Side-chain swaps in a nanobody against poxvirus interleukin-18-binding protein

A tyrosine on one strand of the target, contacted by several binder residues at once, was the most distinctive feature of the site. The target was the interleukin-18-binding protein of Chordopoxvirinae, and the binder was a nanobody (VHH). None of these designs was made or assayed, and all structures and binding effects were computed.

Target sequence: MRILFLIAFMYGCVHPYVNADEIKCPNLNIVTSSGEFRCTGCVKFMPNFSYMYWLAKDMRSDEDAKFIEHLGEGIKEDETVSTIDGRIVTLQKVLHVTDTNKFDNYRFTCVLTTIDGVSKKNIWLK

Starting nanobody: EVQLVESGGGVVQPGGSLRLSCAASGFTFSSSIMYWYRQAAGIERELIASIAPGGKTGYVDSVKGRFTISRDNSENTMYLQMNSLRAEDTGLYYCAARALKGDNFYYYWGQGTLVTVSS

Folding the sequences together gives this model.
């Protein structure tokens, strides 16, 4: 009982060295190259309920941001690539903007949704 | 006004099937992530399935292969097809949404529909 209690206490209790910073994934990162935006994120908990996608908003419009599949020609979004490394799943999703004139007033947002919340990062054509 | 209205719950024998529906209004359904949760008596509410705007799905192991989540963006409706039902599937089933409004996501809940699996 006392030995099992101490073991459960050490593994079941919050320790100062097991804090949120050591468990958290890095922030979303976007790498850009000529008309391509590569968003990278990671998920530790329940990755099968996590989704990464791009949104686009016409900054001249009052309309909500739209998913890329709703925007027609000149823009496309690749399939999400998942890589498992131990207890971490890395997600990557590439946005292609091929018609830069059509989308020159747009803001693009990479979104990662998880069971815990939503992470977002914006980017523009420049 | 955002509303999520579940329907299709009922009483069914073990091994049977039910199809739940969630009718949504007050937000852009095609831009939302939709969820099914369930709550058995004396247990915390459990996320069991999700579906992204593009149709990508997720399940917990206990329902994978038996339950299928789907959506019809033209009807603003999400579905849960439940096959090979078991007594432990008994509970209150909730629809939930992570809905895009403007630049932000908001989380909404339905009121639930009761599923009873009994011999």
């Amino acid at each position: 009982m006392r030995i099992l209690f101490l073991i459960a206490f050490m593994y079941g209790c919050v320790h100062p060295y097991v804090n949120a910073d050591e468990i958290k994934c890095p922030n979303l990162n976007i790498v850009t190259s000529s008309g391509e935006f590569r968003c990278t994120g990671c998920v530790k908990f329940m990755p099968n309920f996590s989704y990464m996608y791009w949104l686009a908003k016409d900054m001249r419009s009052d309309e909500d941001a739209k998913f890329i599949e709703h925007l027609g020609e000149g823009i496309k979004e690749d399939e999400t690539v998942s890589t498992i490394d131990g207890r971490i799943v890395t997600l990557q999703k590439v946005l292609h903007v091929t018609d830069t004139n059509k989308f020159d007033n747009y803001r693009f947002t990479c979104v990662l949704t998880t069971i815990d919340g939503v992470s977002k990062k914006n980017i523009w054509l420049k | 006004e955002v509303q999520l209205v579940e329907s299709g719950g009922g009483v069914v024998q073990p091994g049977g099937s039910l199809r739940l529906s969630c009718a949504a209004s007050g937000f852009t359904f095609s831009s939302s992530i939709m969820y099914w949760y369930r709550q058995a008596a004396g247990i915390e509410r459990e996320l069991i399935a999700s579906i992204a705007p593009g149709g990508k799905t997720g399940y917990v192991d206990s329902v994978k292969g038996r339950f299928t989540i789907s959506r019809d963006n033209s009807e603003n409706t999400m579905y849960l097809q439940m096959n090979s039902l078991r007594a432990e599937d008994t509970g209150l089933y909730y629809c939930a949404a992570r809905a895009l409004k403007g630049d932000n996501f908001y989380y909404y809940w339905g009121q639930g529909t009761l599923v009873t699996v009994s011999s």

Residues were numbered sequentially along each chain, without an antibody scheme. At the start, binder I33, S50, A52, K56 and G58 surrounded target Y51, while framework residues L47 and V60 covered target F49. Binder S31 and P53 lay against target F67. The nanobody's CDR3 loop reached across nonpolar target residues, including L55, V111 and V118, to the charged D64, R107 and K120. Each candidate was built from and compared with the working design, meaning the best one up to that point.

1. Here S31R with G58N lowered predicted binding. Binder R31 lay against target F67, as the serine had. Binder N58 replaced glycine's backbone hydrogen bond to target Y51 with side-chain contacts to target N48, F49 and Y51, but neighbouring Y59 lost its backbone bond to N48. The added contacts may not have repaid the lost backbone bonds, and the starting design was retained.

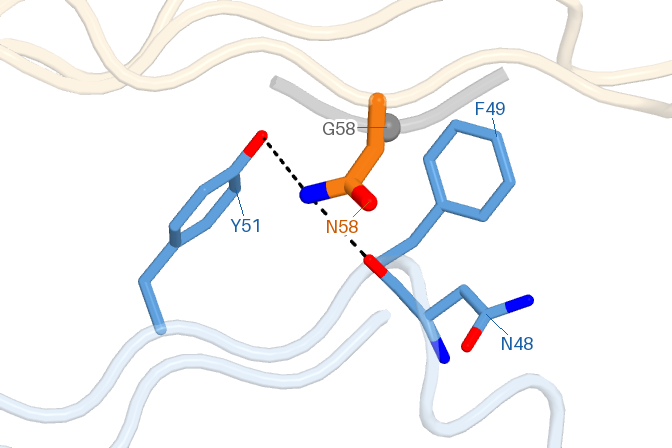
G58N is shown with target N48, F49 and Y51, with the old residue in gray, the new in orange and target residues in blue. Here and below, any dashes link polar atoms that lie close in one sampled model; the text follows the consensus of the predictions, so the two can differ.

2. P53A, G58D and D103P: modelled binding deteriorated sharply against the working design. No reliable pose emerged, and the swaps were dropped. The original residues had contacted target F67, Y51 and the R107/K120 pair, respectively. Proline lacks both the charge for a salt bridge to R107 and a backbone NH, which made D103P a plausible but unproven cause.

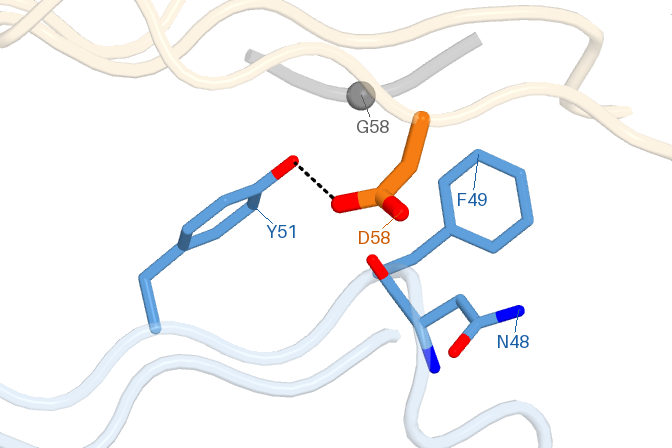
G58D is shown with target N48, F49 and Y51.

3. The candidate carrying S30G, P53R and R98Y was predicted to be affinity-lowering. Binder position 30 lost only a glancing contact, and R53 added salt bridges to target E69 and E77 while staying against F67. Binder Y98 lay on target T113 and V118 but lacked arginine's hydrogen bond to the T114 backbone, and binder G58 lost its bond to target Y51. Those losses may have outweighed the new charge pairs. Nothing was kept.

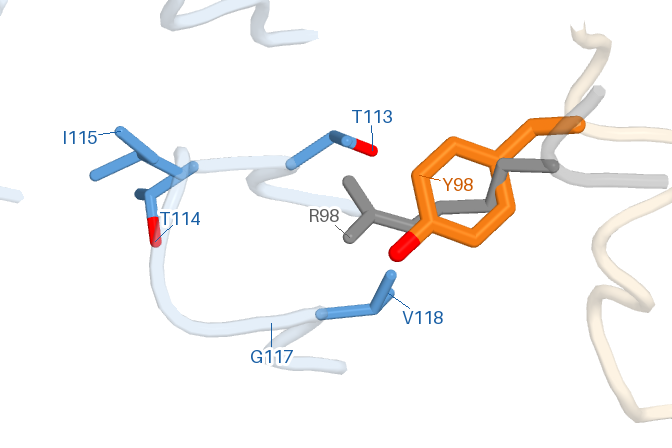
R98Y is shown with target T113, T114, I115, G117 and V118.

4. After S31R, G58N and L100F, the binder was expected to bind more tightly. Only L100F distinguished this candidate from the first, so it accounted for the reversal. Phenylalanine met target L55 as leucine had, and its larger ring perhaps filled that nonpolar patch better. Binder R31 also formed a salt bridge with target D64, while N58 made the same trade of contacts as before. All three swaps entered the working design.

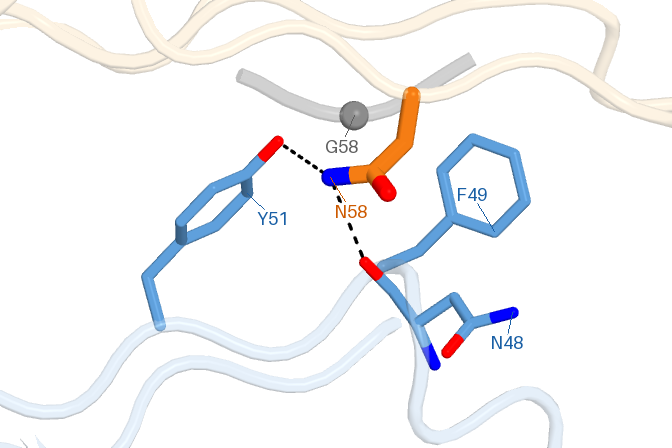
G58N is shown in this candidate beside target N48, F49 and Y51.

5. It appeared that N58V with D103Y left predicted affinity far lower. The binder could not be placed with confidence, and both swaps were discarded. Valine could not reproduce asparagine's hydrogen bonds to target N48 and Y51, and tyrosine removed the negative charge facing target R107. Either loss could have been responsible.

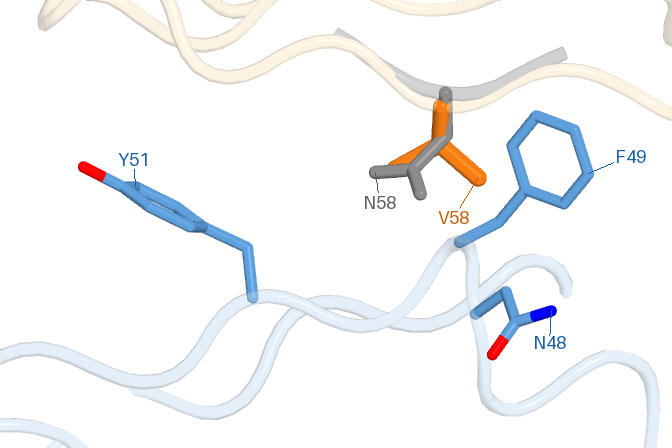
N58V is shown with target N48, F49 and Y51.

6. Here R31Y, F100Y and F105W reduced computed binding. All three gained neighbours on the target: K66 and H70 for binder Y31, D64 and A65 for Y100, and Y53 and L55 for W105. However, target D64 lost both its salt bridge with binder R31 and its hydrogen bond to the binder's G102 backbone. Extra aromatic contact was apparently a poor exchange for those polar links, and the working design stood.

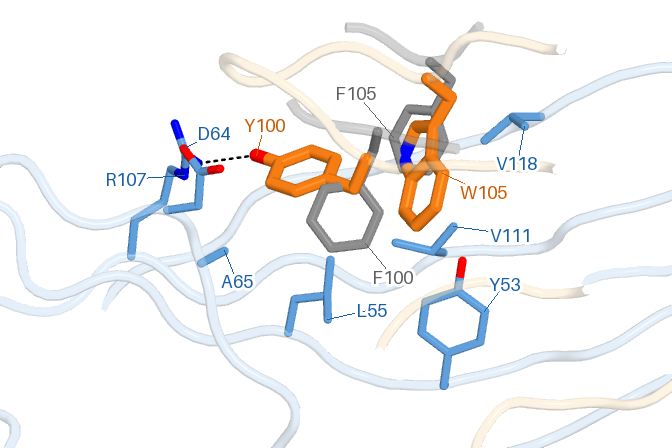
F105W and F100Y are shown with target Y53, L55, D64, A65, R107, V111 and V118.

7. G102N and N104V: predicted binding improved over the working design. Binder N102 kept the backbone bond to target D64, and V104 gave up only a marginal contact with target K120. Binder R98 gained hydrogen bonds to the backbone of target T114 and I115, so the benefit may have come indirectly from how CDR3 settled. Both swaps were carried forward, their separate effects unknown.

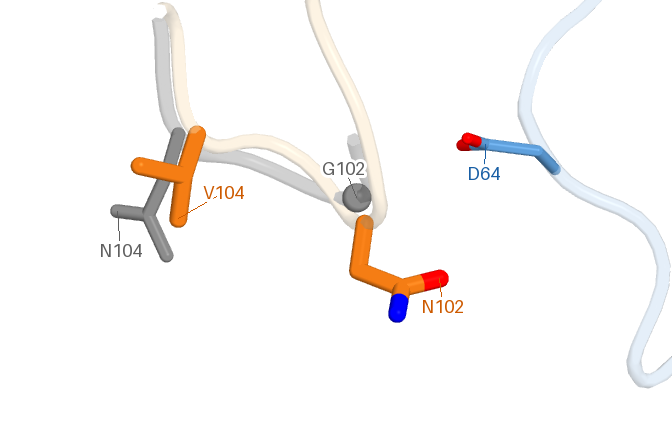
G102N and N104V are shown with target D64.

8. The combination of N58R, F100A and V104N was computed to be strongly affinity-lowering. It gave no dependable pose and was set aside. Alanine removed the ring that had covered target L55, arginine may have crowded target N48 and F49, and V104N undid part of the preceding change. Their contributions could not be separated.

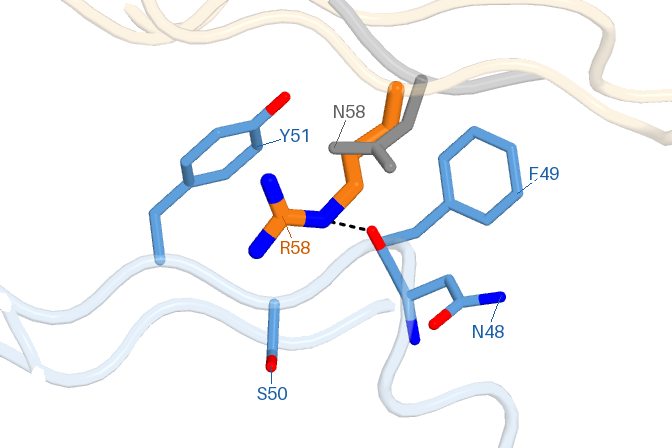
N58R is shown with target N48, F49, S50 and Y51.

9. After R31E, R98L and K101Y, the binder was predicted to bind much more loosely. The pose shifted. Binder E31, now bearing the same charge as target D64, lost that salt bridge and lay by target K66 and H70. Binder L98 only grazed the target where arginine had packed closely and bonded to the T114 and I115 backbone. A closer contact between binder Y101 and target D64 evidently did not compensate, and the swaps were rejected.

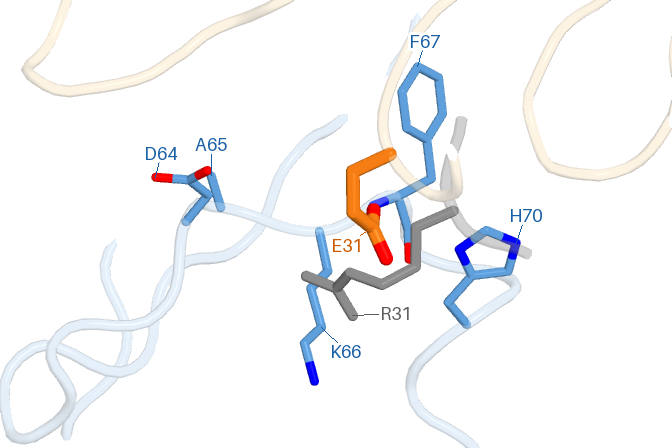
R31E is shown with target D64, A65, K66, F67 and H70.

10. I51V with R98Y seemed to leave modelled affinity much lower. No trustworthy complex was obtained, and neither swap was kept. Binder I51 had scarcely touched target Y51, whereas R98 had engaged much of the target stretch from T113 to V118. Losing the arginine was the likelier cause, consistent with candidates 3 and 9, though it was never changed alone.

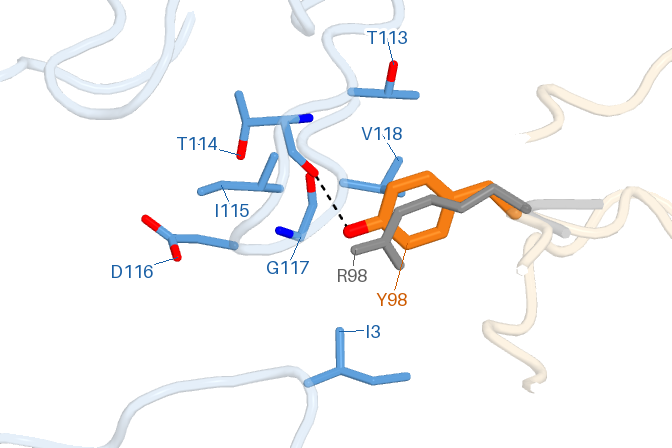
R98Y is shown with target I3 and the stretch from T113 to V118.

11. Here S50Y, Y59L and F105V greatly lowered predicted binding. The pose was unresolved, and the working design stayed. The binder's small S50 had fitted against target F49 and hydrogen-bonded to Y51, probably leaving little room for a ring. Binder Y59 had only brushed F49, while valine at 105 would have covered less of target V111, V118 and K120.

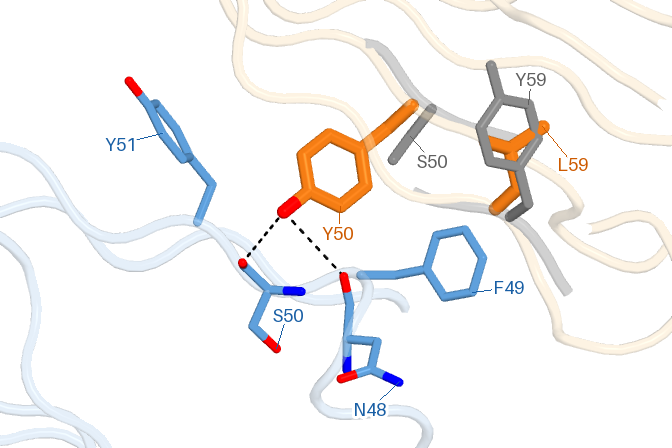
Binder swaps S50Y and Y59L are shown with target N48, F49, S50 and Y51.

12. G54D and Y107F: computed binding rose above that of the working design. Neither binder position made steady contact with the target before or after, and binder R98 lost its bonds to the target T114 and I115 backbone. The contacts did not explain the gain. Both swaps were adopted.

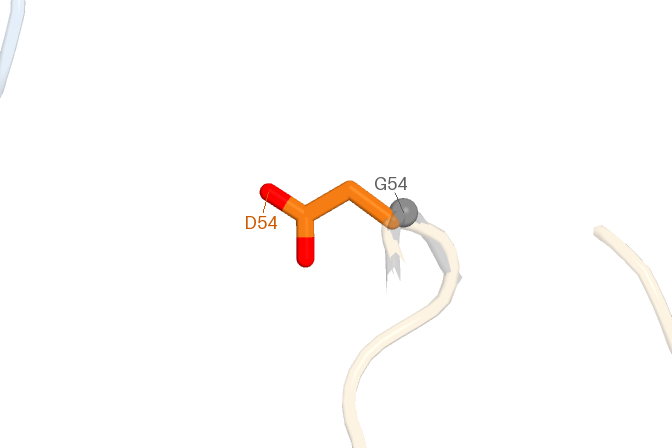
G54D is shown with no target residue near enough to be drawn.

13. The candidate with S50D and Y59W was predicted to be severely affinity-lowering. It yielded no reliable placement and was dropped. Aspartate would have put a charge against the rings of target F49 and Y51, while tryptophan added bulk nearby. Together with candidate 11, this suggested a need for a small, neutral residue at binder position 50, although Y59 changed both times.

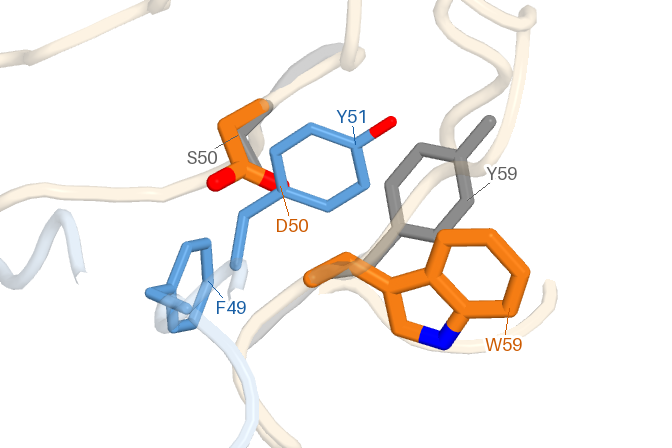
S50D and Y59W are shown with target F49 and Y51.

14. After I51N, N58G and A99S, the binder was expected to bind more tightly. Binder position 51 stayed marginal to the interface, and 99 made no steady contact. The return to glycine at 58 gave up side-chain contacts with target N48 and F49, but binder Y59 regained its backbone bond to N48. Binder K56 also met target Y51 and bonded to the target S50 backbone. Glycine may have let CDR2 sit closer, and all three swaps were kept.

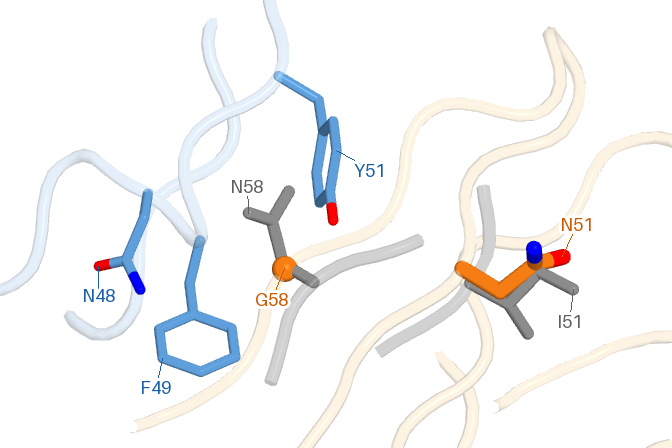
N58G and I51N are shown with target N48, F49 and Y51.

15. It appeared that N51I with D54G left predicted affinity about where it was. Neither position changed its contacts, although binder K56 lost its bond to the target S50 backbone. Unless the two reversions cancelled out, the earlier gains probably owed more to Y107F and to N58G or A99S. The working design was unchanged.

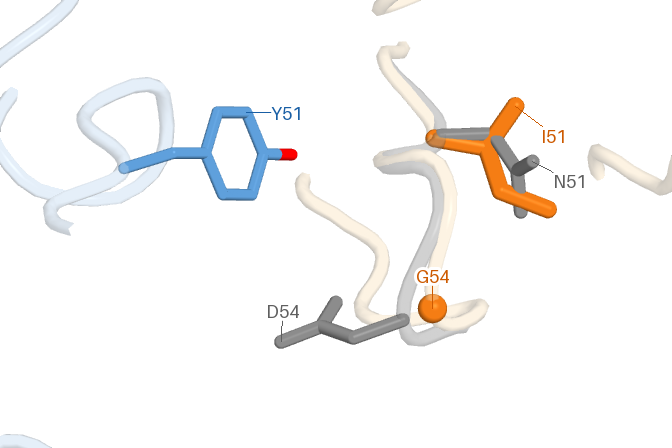
N51I and D54G are shown with target Y51, the old binder laid onto the new pose.

Candidate 14 was the best design overall, with a confidently modelled interface and far better predicted binding than the start. It carried S31R, I51N, G54D, A99S, L100F, G102N, N104V and Y107F.

Final nanobody: EVQLVESGGGVVQPGGSLRLSCAASGFTFSRSIMYWYRQAAGIERELIASNAPDGKTGYVDSVKGRFTISRDNSENTMYLQMNSLRAEDTGLYYCAARSFKNDVFYFYWGQGTLVTVSS

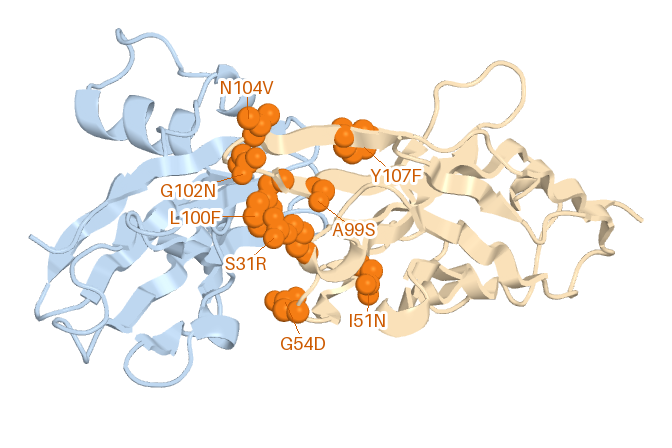
The final complex is shown with the target in pale blue, the binder in pale orange and side chains that differ from the start as orange spheres.

Around target F49 and Y51, the predictions favored nonpolar cover from binder I33, L47, A52 and V60, with a small, neutral serine at 50 and glycine at 58. Near target D64 and F67, they favored arginine at binder position 31, supported by P53 and the backbone of residue 102. In CDR3 they favored arginine at 98 across target T113 and V118, phenylalanine at 100 against target L55, aspartate at 103 opposite target R107, and phenylalanine at 105 over target V111 and V118.

Only the phenylalanine at 100 was isolated by a direct comparison, so the other preferences remained inferences. With that caution, the predictions argued against bulk or charge at binder positions 50 and 58, against shrinking the rings at 100 and 105, and against replacing R31, R98 or D103. Added side-chain contacts often failed to improve predicted binding when existing polar links were lost with them.